# Side-chain substitutions in a minibinder against decarboxylase tpcK

A lone tryptophan stood out at the binding site on decarboxylase tpcK, from leotiomyceta. It belonged to a largely helical surface on which aromatic and aliphatic side chains lay among many charged ones, most of them acidic.

Target sequence: MGESSRKPSRYLCLTICGYRKPGMSEEDYRRYMTEVSAPMTKDLMVKYGVKRWTMVHNTTATRALMAELCDSQMTNVVDFDCFSQVVFESLEDYKRMKQDPWYKEHLFHDHENFADTKKSMMTIGWIEEFVRQGVAVDGMDN

Starting minibinder, 76 residues: GLSARVRRLEREARADAAARAAESAAEDDDDGSSSEDRRIFAYRAMLLRLKQKLQKQGVSDEEIREIFEYVMRENQ

All structures and effects on binding described here were computed by a structure prediction model, and none was measured in a laboratory.

In the starting design, binder helix 1 and the loop after it faced target Arg31 and Glu35. Helix 2 ran across target Tyr32, Val36, Pro39 and Met40, while helix 3 lay against target Trp102 and His106. Each candidate was made from the best design so far, called the baseline, and compared with it.

## Ala45Glu

Ala45Glu, in binder helix 2, was predicted to diminish binding sharply. The alanine had only grazed target Val36, and with glutamate the binder could not be placed reliably. A likely reason was the cost of stripping water from a carboxylate beside a nonpolar side chain. The starting design remained the baseline.

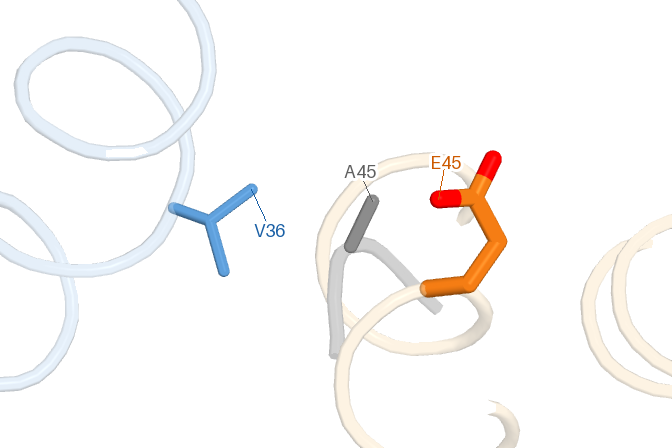
Binder Ala45Glu beside target Val36, with the old side chain in gray, the new one in orange and the target residue in blue. Throughout, dashed lines are the polar contacts of just the one model drawn; some don't hold up in repeat predictions, and the text doesn't count them.

## Ser24Ile

With Ser24Ile in binder helix 1, the modelled interaction got much stronger. Serine had hydrogen-bonded to target Arg31 and rested against it, whereas isoleucine kept only the packing. An arginine has a hydrocarbon stem as well as a charged tip, and the larger nonpolar side chain probably covered it better.

Nearby, binder Arg38 came to lie against target Asp28, although close to the like charge of target Arg31, and binder Phe41 reached target Glu35. Binder Arg44 lost its hydrogen bond to target Tyr32. This candidate became the baseline.

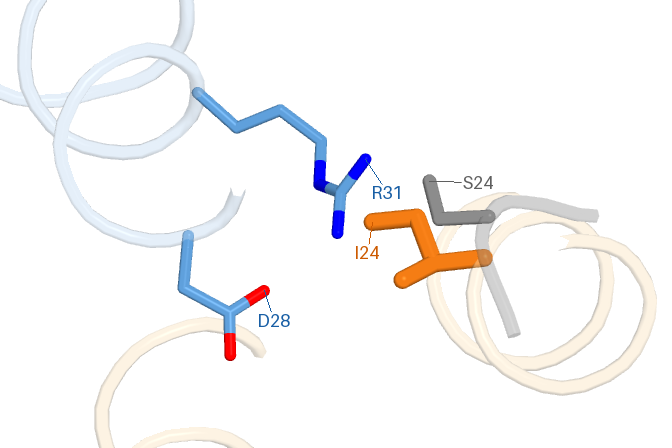
Binder Ser24Ile with target Asp28 and Arg31.

## Asp28Ala and Arg44Ser

Together, Asp28Ala in the binder loop and Arg44Ser in helix 2 were predicted to be strongly deleterious. Binder Asp28 had formed a salt bridge with target Arg31, despite sitting near the acidic target residues Glu27 and Asp28. Binder Arg44 had lain against target Tyr32, hydrogen-bonded to the backbone of target His106 and paired with target Asp110.

Neither short replacement could supply those charge pairs, and no dependable complex emerged. The loss could not be divided between the substitutions, and neither was kept.

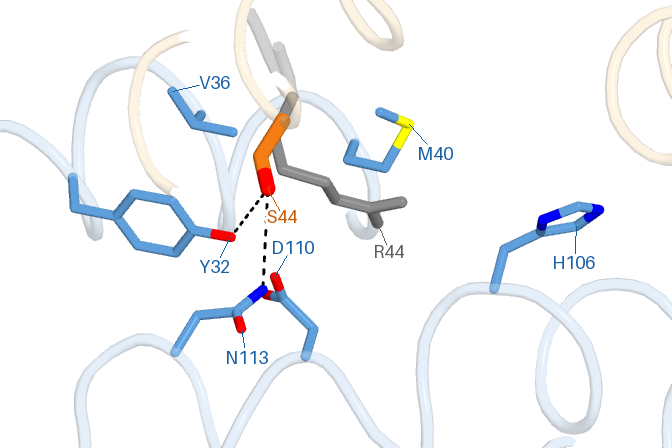
Binder Arg44Ser among target residues including Tyr32, His106 and Asp110.

## Asp28Thr and Phe41Val

The candidate carrying Asp28Thr in the loop and Phe41Val in helix 2 had a far weaker modelled interaction. Binder Phe41 had nestled among target Arg31, Tyr32, Glu35 and Val36, a span that valine was probably too short to fill. Threonine also removed the charge that had paired with target Arg31. The binder's position became uncertain, either substitution could have been responsible, and the baseline stood.

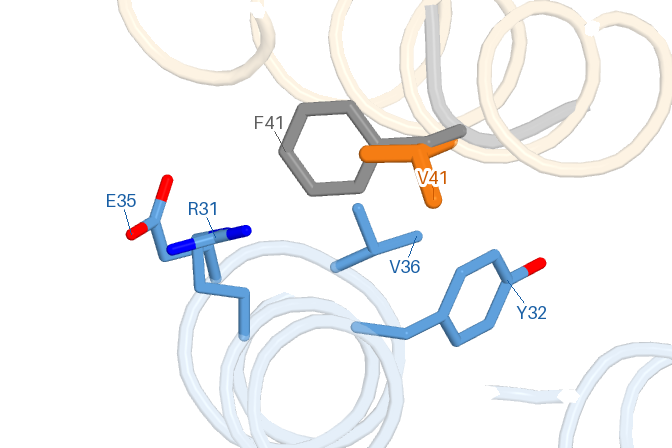
Binder Phe41Val, laid onto the earlier design's pose, with target Arg31, Tyr32, Glu35 and Val36.

## Asp61Glu

Asp61Glu, in binder helix 3, was predicted to be neutral. The aspartate had no lasting contact with the target, while the longer glutamate reached target Lys47 to form a salt bridge. Binder Glu27 also paired with target Arg31. Such pairs may have added little because charges at the edge of an interface are already well solvated. The substitution was not carried forward.

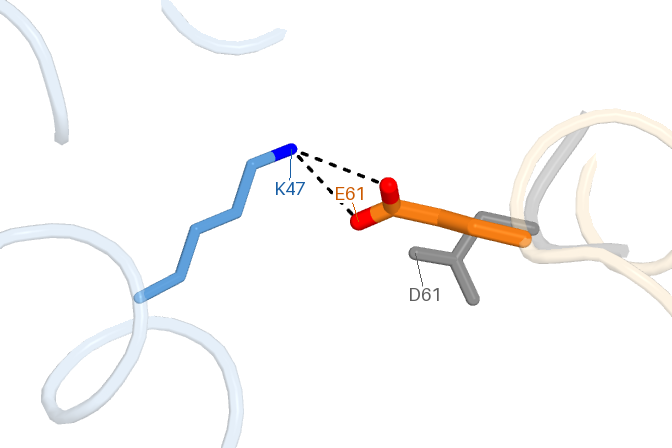
Binder Asp61Glu with target Lys47.

## Phe41Trp

The modelled interaction got weaker with Phe41Trp in helix 2. Tryptophan stayed against target Tyr32, but it exchanged the phenylalanine's contacts with target Arg31, Glu35 and Val36 for target Met24 and Asp28. The larger ring apparently did not fit the space that phenylalanine had occupied. Binder Arg44 regained its hydrogen bond to target Tyr32 without making up the difference, so Phe41 was retained.

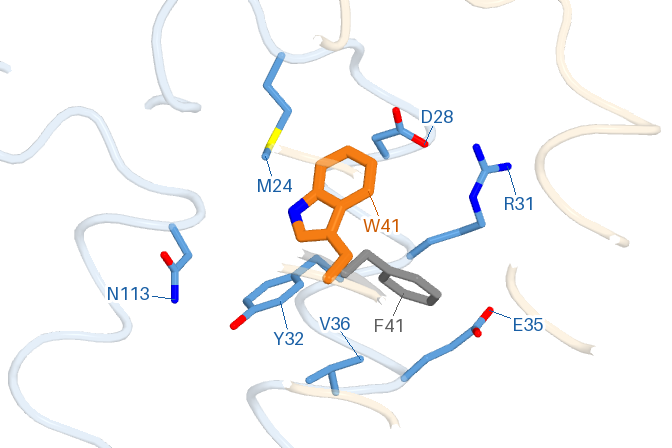
Binder Phe41Trp with surrounding target residues, including Met24, Asp28, Arg31, Tyr32, Glu35 and Val36.

## Ala45Gly

Ala45Gly, in helix 2, was predicted to be highly deleterious. It removed the methyl group that had brushed target Val36, and no trustworthy arrangement of the complex was found. So light a contact hardly explained so large a loss. Glycine's flexibility may also have destabilized the helix that bore much of the interface. The baseline was unchanged.

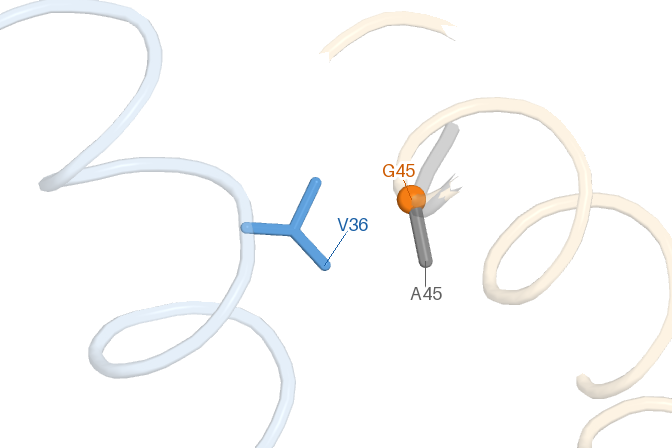
Binder Ala45Gly next to target Val36.

## Asp37Phe and Phe41Glu

Combining Asp37Phe and Phe41Glu in helix 2 was predicted to diminish binding greatly. Binder Asp37 had formed a salt bridge with target Lys21, and binder Phe41 had covered the patch around target Tyr32 and Val36. The candidate put a nonpolar ring where a charge had been paired and a charge where a ring had packed. Either mismatch could have explained why the binder had no reliable placement, and both substitutions were dropped.

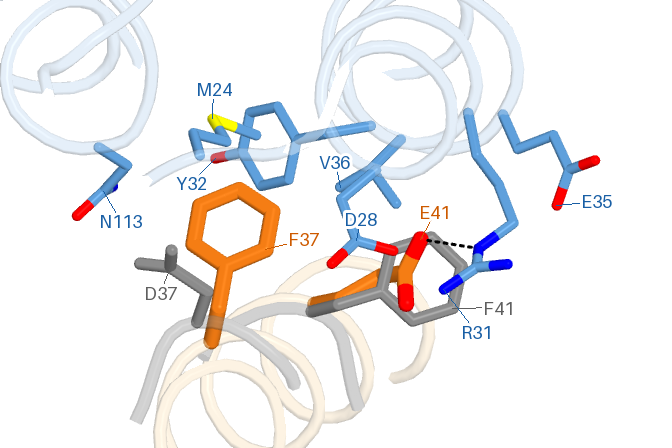
Binder Phe41Glu and Asp37Phe with target residues including Met24, Arg31, Tyr32 and Val36.

## Asp28Trp and Arg44Tyr

A much weaker modelled interaction followed from Asp28Trp in the loop and Arg44Tyr in helix 2. The original residues had formed salt bridges with target Arg31 and Asp110, respectively, which uncharged aromatic rings could not reproduce. Their bulk may have interfered too, but the complex was too uncertain to show new contacts or single out a cause. Neither entered the baseline.

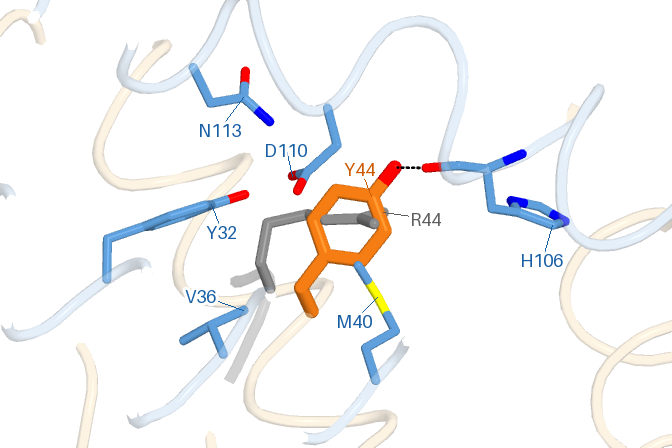
Binder Arg44Tyr with nearby target residues, including Tyr32, His106 and Asp110.

## Arg38Ala

Arg38Ala, in helix 2, was predicted to be severely deleterious. The arginine had leaned on target Asp28 and formed a salt bridge with it, whereas alanine made no consistent contact. Target Arg31 also lost its salt bridge with binder Asp28 and paired with binder Glu27 instead. The attraction of binder Arg38 to target Asp28 seemed to outweigh any repulsion from target Arg31, and the arginine stayed.

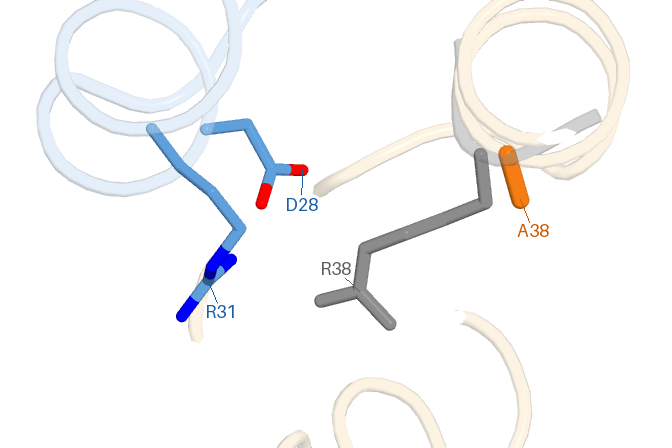
Binder Arg38Ala with target Asp28 and Arg31.

## Phe68Leu and Glu69Arg

Phe68Leu and Glu69Arg, both in helix 3, were together predicted to boost binding. Leucine preserved the phenylalanine's packing against target Trp102 and His106. Binder Glu69 had made no stable contact in the baseline, while the new arginine formed a salt bridge with target Glu105, taking that partner over from binder Arg65.

Reversing a charge near an acidic target residue was a plausible source of the gain, but neither substitution was tested alone. Both were carried into the new baseline.

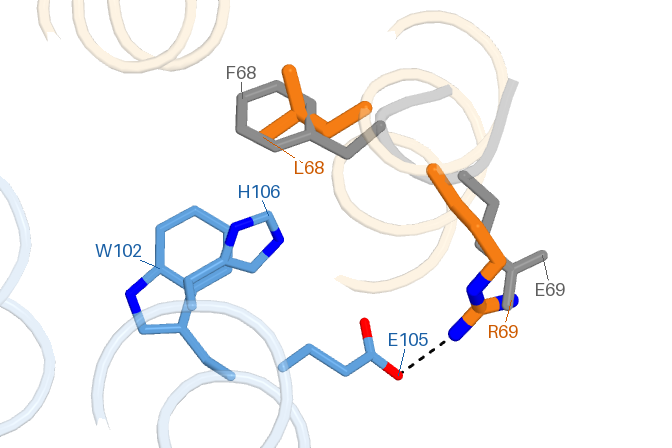
Binder Phe68Leu and Glu69Arg with target Trp102, Glu105 and His106.

## Ala45Tyr

In helix 2, Ala45Tyr was predicted to be beneficial. Where alanine had scarcely reached target Val36, tyrosine packed against it. Taken with the glutamate and glycine results, this suggested that the position rewarded an uncharged side chain with enough surface to cover the valine. Tyr45 joined the baseline.

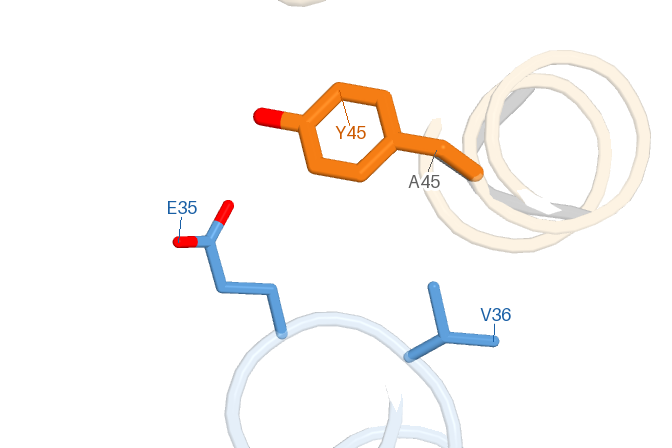
Binder Ala45Tyr with target Glu35 and Val36.

## Arg44Ile

The modelled interaction got far weaker with Arg44Ile in helix 2. Isoleucine packed against target Tyr32 and Val36, but it could form neither the salt bridge to target Asp110 nor the hydrogen bond to the backbone of target His106. Binder Met72 also lost contact with that histidine.

Unlike the earlier pairs, this candidate isolated position 44, and it implied that nonpolar packing could not replace the arginine's reach and polar tip. Arg44 was kept.

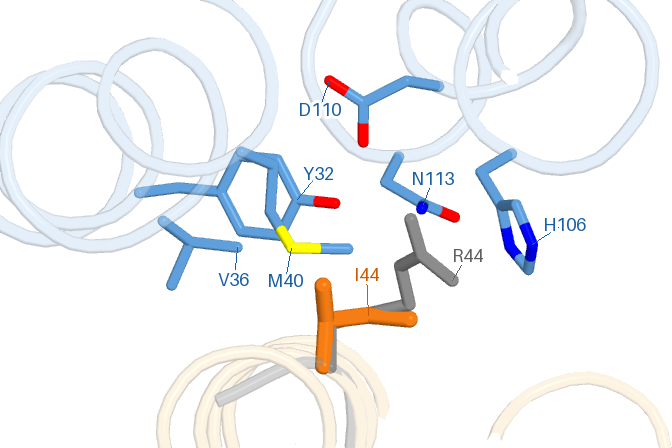
Binder Arg44Ile amid target residues including Tyr32, Val36, His106 and Asp110.

## Arg20Asn and Arg65Ile

Arg20Asn in helix 1 and Arg65Ile in helix 3 were jointly predicted to diminish binding by a wide margin. Binder Arg20 had formed a salt bridge with target Glu35, which asparagine only skimmed. Binder Arg65 had rested on target Pro101 and Trp102, and isoleucine held on to the tryptophan alone.

Removing positive charge opposite an acidic surface probably contributed, though the separate effects remained unknown. The baseline kept both arginines.

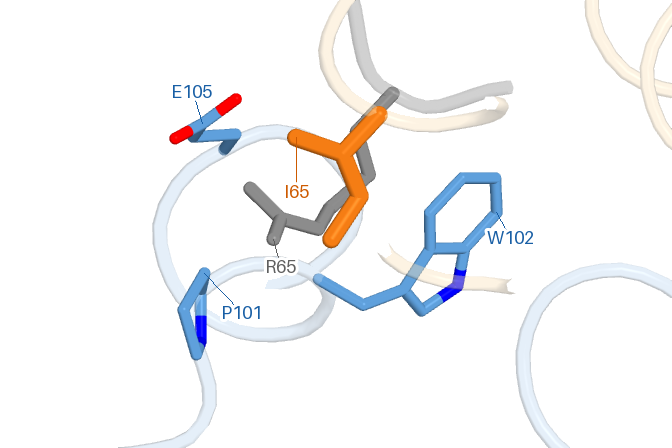
Binder Arg65Ile with target Pro101, Trp102 and Glu105.

## Ile40His and Leu68Glu

The pairing of Ile40His in helix 2 with Leu68Glu in helix 3 was predicted to be deleterious. Binder Ile40 had simply packed against target Asn113. Histidine kept that contact, lay against target Tyr32 and hydrogen-bonded to target Tyr32, Asp110 and Asn113. Glutamate stayed against target His106 but replaced the leucine's packing on target Trp102 with a hydrogen bond, and binder Lys51 also came away from that tryptophan.

The added hydrogen bonds may not have repaid the cost of burying polar groups and uncovering the tryptophan. Neither substitution could be blamed alone, and neither was adopted.

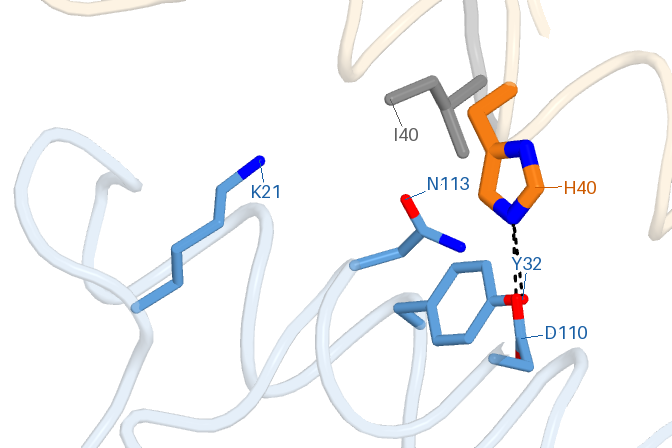
Binder Ile40His with target Lys21, Tyr32, Asp110 and Asn113.

## Ile24Met and Ile40Thr

Ile24Met in helix 1 and Ile40Thr in helix 2 left the modelled interaction essentially unchanged. Methionine packed against target Arg31 and threonine against target Asn113, as the isoleucines had. Binder Glu27 gained a salt bridge with target Arg31, while binder Asp37 lost contact with target Met24. Both positions appeared to tolerate replacements that preserved packing, although opposing effects could have cancelled. The baseline was left as it was.

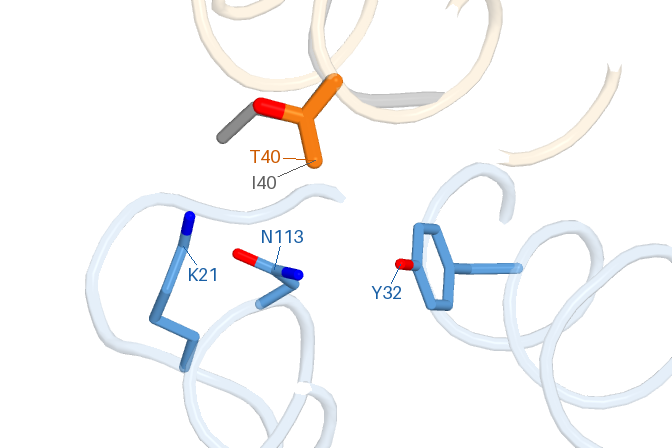
Binder Ile40Thr with target Lys21, Tyr32 and Asn113.

## Ser24Ile, Ala45Tyr, Phe68Leu and Glu69Arg combined

The best design overall carried Ser24Ile, Ala45Tyr, Phe68Leu and Glu69Arg. Its interface was modelled with confidence, and its predicted binding was far stronger than that of the starting design.

Final sequence: GLSARVRRLEREARADAAARAAEIAAEDDDDGSSSEDRRIFAYRYMLLRLKQKLQKQGVSDEEIREILRYVMRENQ

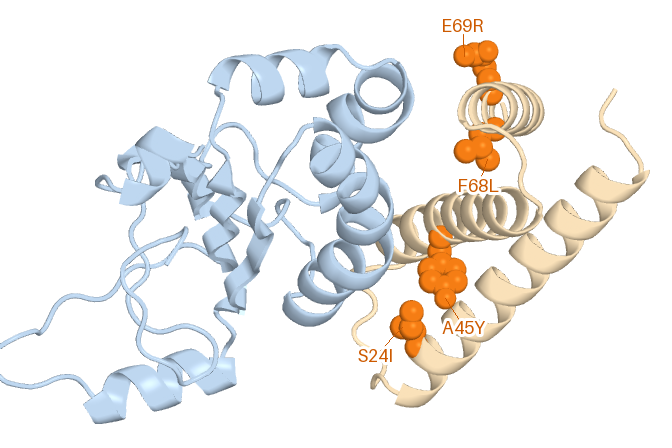
The whole final complex, with the target in pale blue, the binder in pale orange and the side chains that differ from the start as orange spheres.

## What the predictions favored against tpcK

Binder helix 2 carried the core of the interface. The predictions favored arginine at position 38, paired with target Asp28, and at position 44, reaching target Asp110 and the backbone of target His106. They preferred phenylalanine to tryptophan at position 41, against target Tyr32 and Val36, and favored tyrosine at position 45 to cover that valine.

On the flanks, they favored a nonpolar side chain such as isoleucine at binder position 24, against target Arg31. Leucine at position 68, on target Trp102 and His106, was favored in combination with arginine at 69, opposite target Glu105. Support for keeping binder Arg20, Asp28, Asp37 and Arg65 came only from paired substitutions and was less certain.

The predictions argued against removing the arginines at binder positions 38 and 44, resizing the ring at 41, or placing glycine or glutamate at 45. Candidates with glutamate at 41 or 68 also lost ground, though each carried another substitution. Extra polar contacts did not assure a gain: the modelled interaction was strongest when the target's nonpolar surfaces stayed covered and arginines met the acidic residues around them.